# Designing a minibinder against a DUF3768 domain protein

The target is a DUF3768 domain-containing protein from Pseudomonadota, possibly one domain of a longer chain.

Target sequence: MGFDDEVDAARRRLEAALAVKDEPFDDLAALQALLPRIQAKIQSRRLTFQLGGDDDETSIEIVHVERDEALGFIFADDGEYVFESNHEEFFDDFVDEDADSFTLRLYETLRSDLPKYEVETKG

Starting binder, 68 residues: RRRERREAFEELAFFFFTPEGARELLEIGAEEARRQLARYGPGYSRRTQARVFALLDELAERLRRRAQ

In silico complex, binder last:
């Protein structure tokens, strides 16, 4: 088998891997279940968590109360939870399949980095 | 956005699975290619990322053996 043929065969396997949907996942229901866990774990007067979204995606918005600013968004897709930061220099993005583990990671990120964000960006 | 990251991940992954991209994969190595893809990884589940990374490693190894 030639070089190009070998690459083409591997590419077909890549196509199959990207097309896999192993089980249905209800993004809205997943986020609705996640929200109270986050609120219970991250009890902060400086943040609110709002379930919402636009035409394309449902998300939980993380809002800094005093600054009236979205710090990032939480999405659910294909059995995973995703945090996408609006301020990558302060808050890293991350993904987790487990709601409790995701919530803990979010808590740790905010606990560690929110004070730095507040000091360095001046509200 | 996650959709934009998903699209970027796909573009880069499919590039490495072209003859031109596969030659670059041999040059930079699977670990570096994986690192580049990981920047867009939050657009896909960890299971999907693992599947893609396994295919990438397998391709790099086959092409390396072919080159020897």

The target's site includes a helical stretch, where nonpolar F3, V7, A10, L14, A17 and L18 lie among charged E6, R11 and R13. It also takes in strands and loops rich in acidic residues, including E57, D77, E80, E88, D93 and E97.

No binder here has been made or tested; all structures and outcomes are computed. Each variant carries mutations in the binder and is compared with the parent, the best design so far.

## A22I and L63E

With A22I and L63E, the variant comes out far behind in the prediction. In the parent, binder A22 touches target V7, while binder L63 rests against target F3 and V7. The variant has no reliable pose. Extra bulk and a charge may both suit this nonpolar patch poorly.

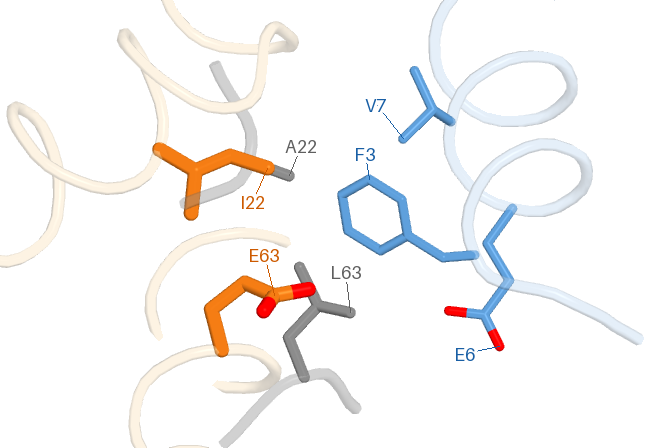
L63E and A22I near target F3, E6 and V7, with old side chains gray, new ones orange and target residues blue. Only one of the repeated predictions is pictured each time, with dashes for its possible hydrogen bonds; the text goes by what most predictions agree on, which may be fewer bonds.

## R51F and L59M

R51F with L59M comes out behind in the prediction. Binder R51 lies against target A17 and V20, and binder L59 grazes target A10. Although both replacements are nonpolar, the variant cannot be placed with confidence, so its contacts offer no explanation.

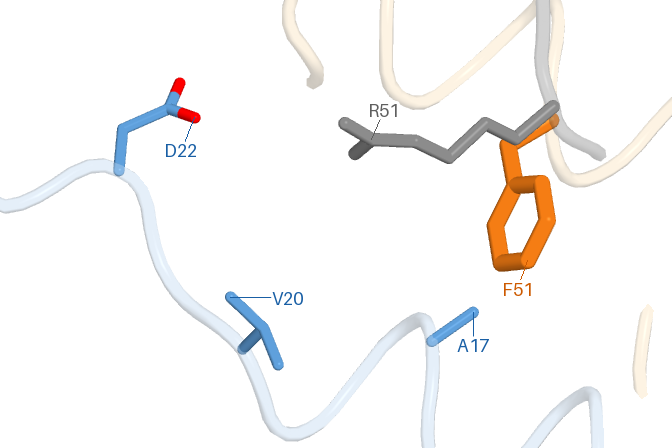
R51F beside target A17, V20 and D22.

## Y44R and R46E

The prediction puts Y44R with R46E ahead, making it the new parent. Binder position 44 trades contact with target L18 for a salt bridge to target D22 and a hydrogen bond to the target's V20 backbone. Binder E46 loses the arginine's contacts with target E80 and V95, but no longer holds a positive charge near target R105. Better charge matching plausibly outweighs the salt bridges lost elsewhere.

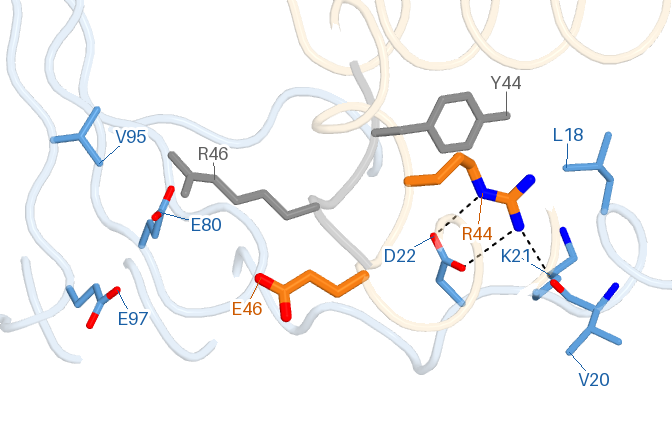
Y44R and R46E among target L18, V20, D22, E80 and V95.

## F14E and T18S

F14E and T18S together come out ahead in the prediction and are carried forward. Binder E14 keeps its backbone hydrogen bond to target R11 but gives up the ring's contacts with target L14, E15 and L18. Binder position 18 still only brushes the target. The pose shifts: binder R44 loses its salt bridge to target D22, while binder R1 engages target E84, S85 and E88. The gain may come from this repositioning.

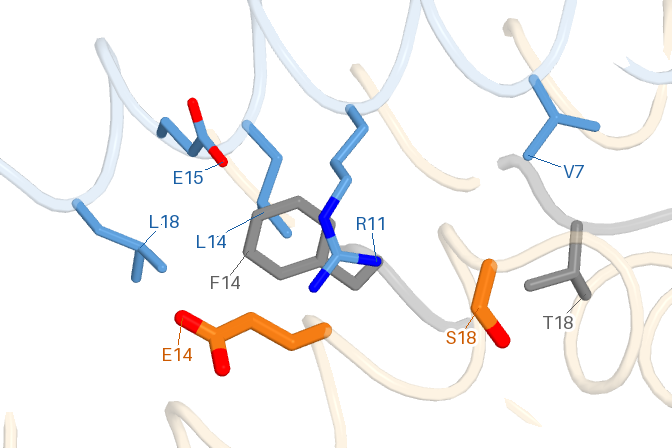
F14E and T18S with target V7, R11, L14, E15 and L18.

## R5K and F17S

Combining R5K with F17S leaves the variant far behind in the prediction. Binder K5 loses the salt bridge to target D93. Binder F17 spans target A10, R11 and L14, whereas serine reaches only R11. Losing this nonpolar cover is a likely cost, though the lost salt bridge may also matter.

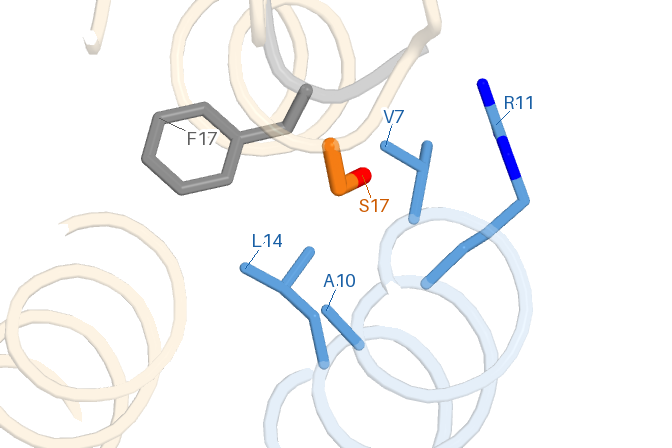
F17S facing target V7, A10, R11 and L14.

## G43Y and R66K

The variant carrying G43Y and R66K comes out far behind in the prediction. Binder position 43, formerly grazing target V95, now meets target L18. Binder K66 keeps the hydrogen bond to the target's M1 backbone and trades target G2 and F3 for a salt bridge with target E6. Binder R1 and R2 lose contacts, so the bulky tyrosine may disturb the fit further away.

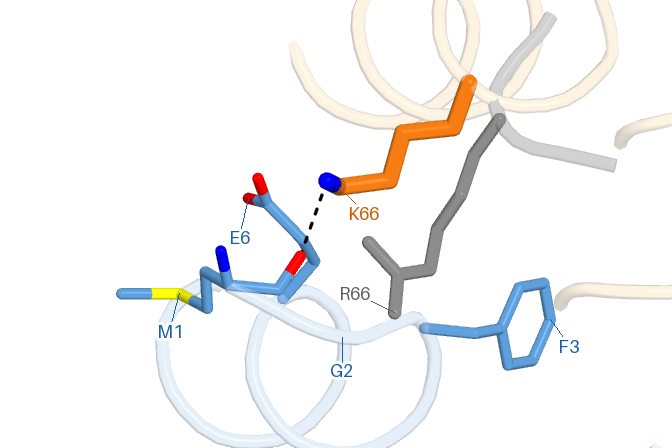
R66K near target M1, G2, F3 and E6.

## R6Y and R62N

R6Y paired with R62N falls far behind in the prediction. Binder position 6 exchanges a salt bridge to target E80 for a glancing contact with target D22. Binder N62 stays against target E6 and adds a hydrogen bond. The pose shifts, and binder R1 loses target E84, S85 and E88. Removing positive charge probably weakens the hold on this acidic surface.

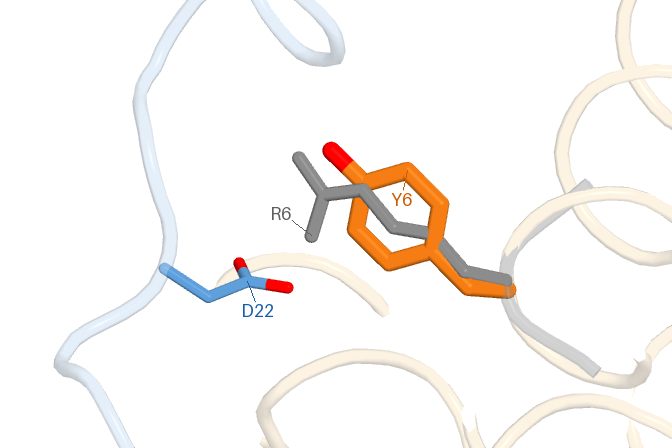
R6Y near target D22, with the old binder overlaid on the new pose.

## A13I and A22N

In the prediction, A13I with A22N comes out far behind. The parent's A13 sits against target L14, and its A22 against target F3 and V7. No dependable pose emerges. Both variants that enlarge binder A22 fare badly, hinting at limited room, but each carries a second mutation.

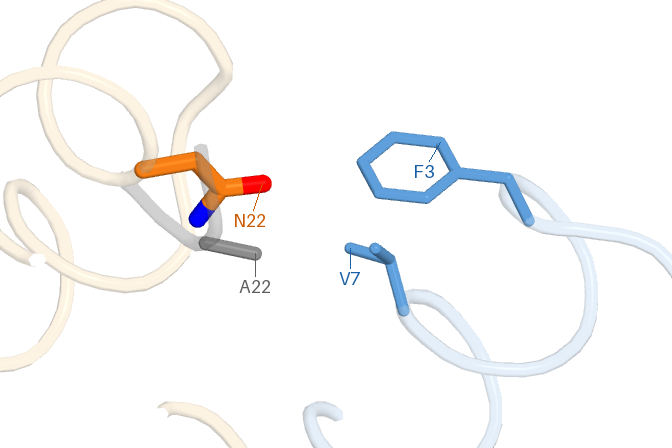
A22N beside target F3 and V7.

## F17H and L59Y

F17H and L59Y put the variant behind in the prediction. Binder H17 still covers target A10, R11 and L14 but loses the backbone hydrogen bond to R11. Binder Y59 touches target A10, as leucine does. The pose shifts and binder R1 loses its salt bridges, suggesting that similar local contacts can conceal a poorer overall fit.

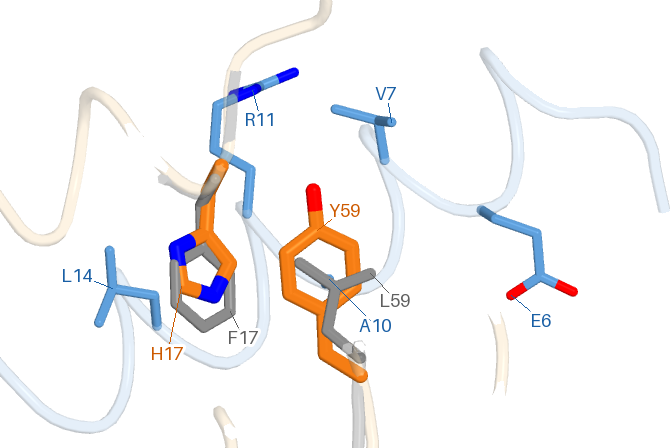
F17H and L59Y near target A10, R11 and L14, with the old binder overlaid on the new pose.

## F9L and R44L

The prediction places F9L with R44L far behind. Binder F9 contacts target L18, while binder R44 now bonds to that residue's backbone and forms a salt bridge with target E80. A leucine side chain can supply neither polar interaction, which may explain why no convincing pose is found.

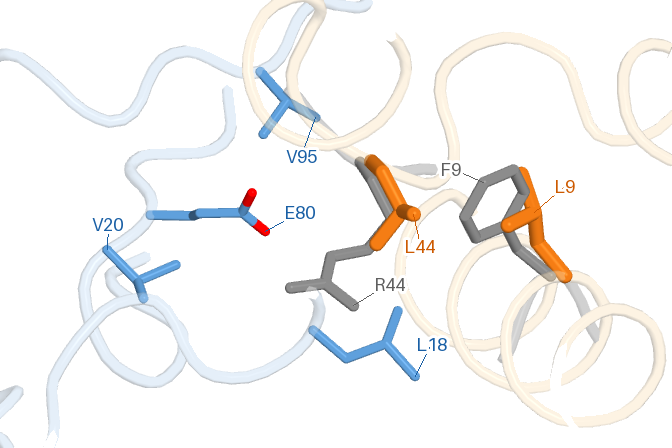
R44L and F9L near target L18, V20, E80 and V95, with the variant overlaid on the earlier design's pose.

## R1K and R2L

With R1K and R2L, the design comes out behind in the prediction. Binder K1 preserves the arginine's interactions with target E84, S85, E88 and D93. Binder L2 still touches target V82 but loses the salt bridges to target E57 and D77 and the backbone hydrogen bond to target E84. Position 2 therefore looks the likelier source of the loss.

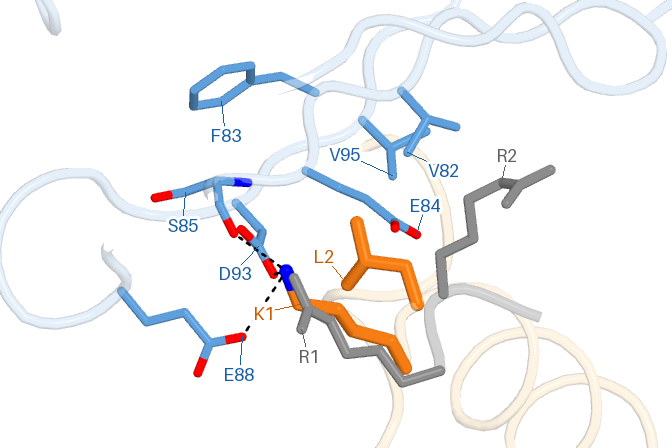
R2L and R1K with target V82, E84, S85, E88 and D93.

## F17Y and R44L

F17Y combined with R44L comes out far behind in the prediction, without a trustworthy pose. Tyrosine adds a hydroxyl to the ring that covers target A10, R11 and L14, and leucine again removes the charge facing target E80. Since R44L also appears in another badly faring variant, this result says little about tyrosine itself.

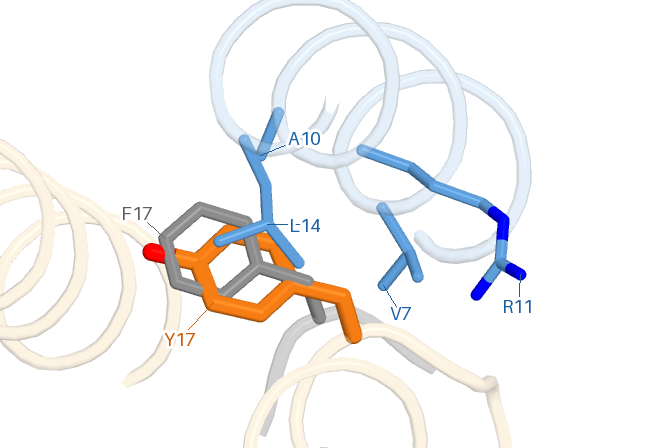
F17Y against target V7, A10, R11 and L14.

## L55Y and R62L

For L55Y with R62L, the prediction is a variant far behind its parent. Binder L55 leans on target R13, and binder R62 on target E6. The variant's placement is uncertain; crowding by the ring or loss of charge beside the glutamate could be responsible.

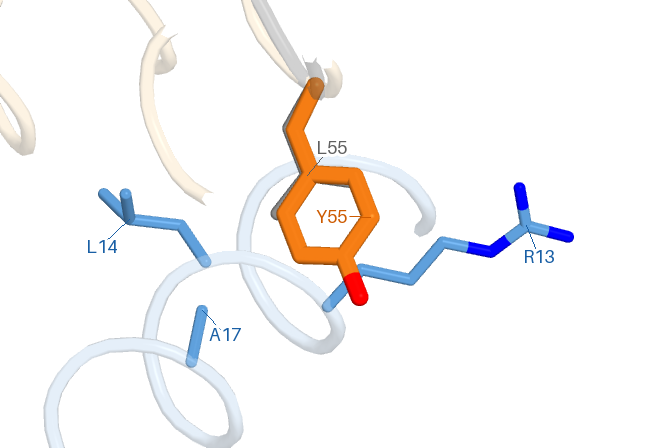
L55Y near target R13, L14 and A17, with the variant overlaid on the earlier design's pose.

## G43A and R66L

G43A with R66L comes out ahead in the prediction and becomes the parent. Binder A43 makes no lasting target contact, and binder L66 exchanges target M1, G2 and F3 for E6. Nearby in the loop, binder P42 gains target D93 and F94, and binder E46 forms a salt bridge with target R105. Alanine may settle the loop in a way tyrosine does not, although neither mutation is isolated.

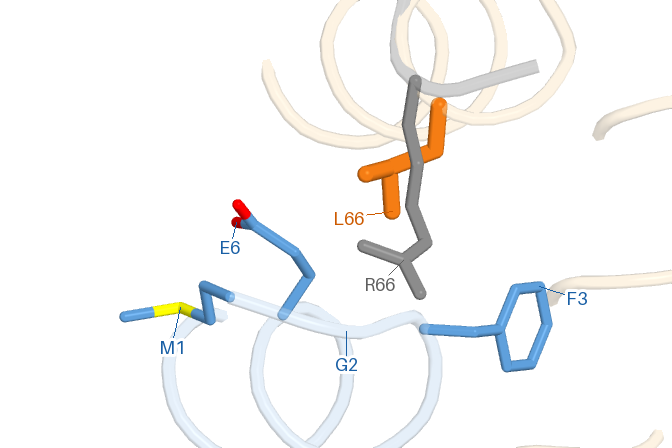
R66L beside target M1, G2, F3 and E6.

## S18D and L66F

S18D and L66F come out about level in the prediction, so the parent stays. Binder position 18 goes from skimming target V7 to a salt bridge with target R11, and binder F66 moves from target E6 to G2 and F3. These gains may be offset by binder R62 approaching the like-charged target R13.

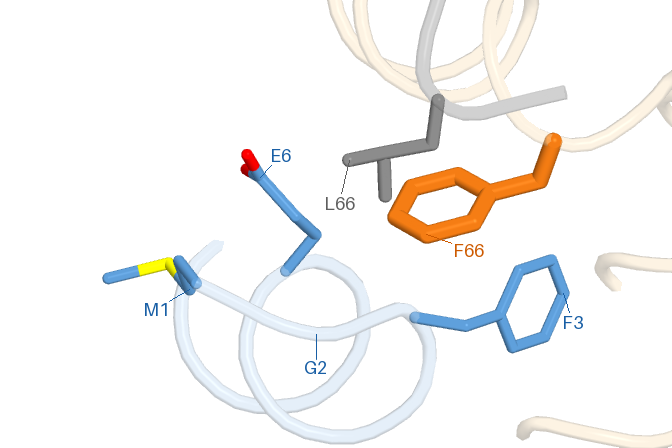
L66F with target M1, G2, F3 and E6.

## T48I and E58N

Introducing T48I and E58N sends the variant far behind in the prediction. Binder T48 hydrogen-bonds to target E80, and binder E58 forms a salt bridge with target R13. Isoleucine lacks the hydroxyl and asparagine the charge, which may be why no pose is well supported.

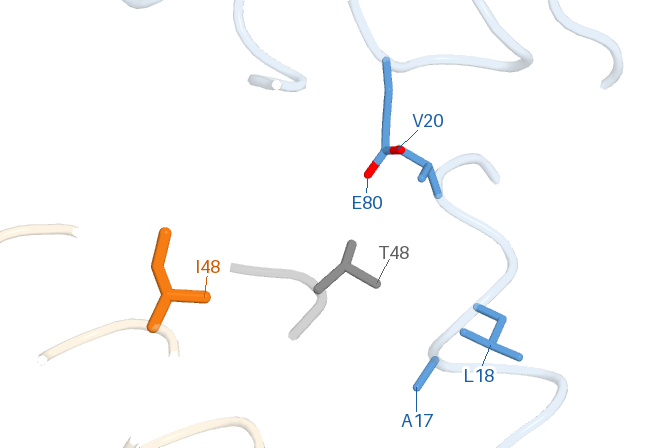
T48I near target A17, L18, V20 and E80, with the variant overlaid on the earlier design's pose.

## The final design

The best design carries F14E, T18S, G43A, Y44R, R46E and R66L. It comes out far ahead of the start in the prediction, with a confidently modelled interface.

Final sequence: RRRERREAFEELAEFFFSPEGARELLEIGAEEARRQLARYGPARSERTQARVFALLDELAERLRRLAQ

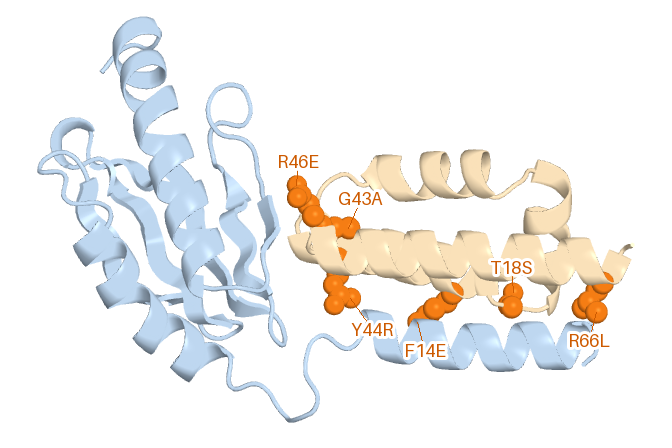
The final complex, with the target pale blue, the binder pale orange and side chains that differ from the start as orange spheres.

## What the target wants from a binder

Because mutations come in pairs, single-position preferences remain inferences. On the target's acidic strands and loops, the predictions favor positive side chains at binder positions 1, 2, 5, 6 and 44. Binder R44, S45 and T48 supply polar partners for target E80. Acidic residues suit binder positions 46 and 58, opposite target R105 and R13, while binder R62 pairs with target E6.

Along the target's helical stretch, the predictions favor phenylalanine at binder position 17, alanines at 13 and 22, and leucines at 55, 59 and 63. Binder position 14 needs no aromatic ring, and 66 appears to accept leucine or phenylalanine.

They argue against stripping the charge from binder R2, R6 or R44, placing charge against target F3 and V7, and adding much bulk at binder positions 13, 22 or 43.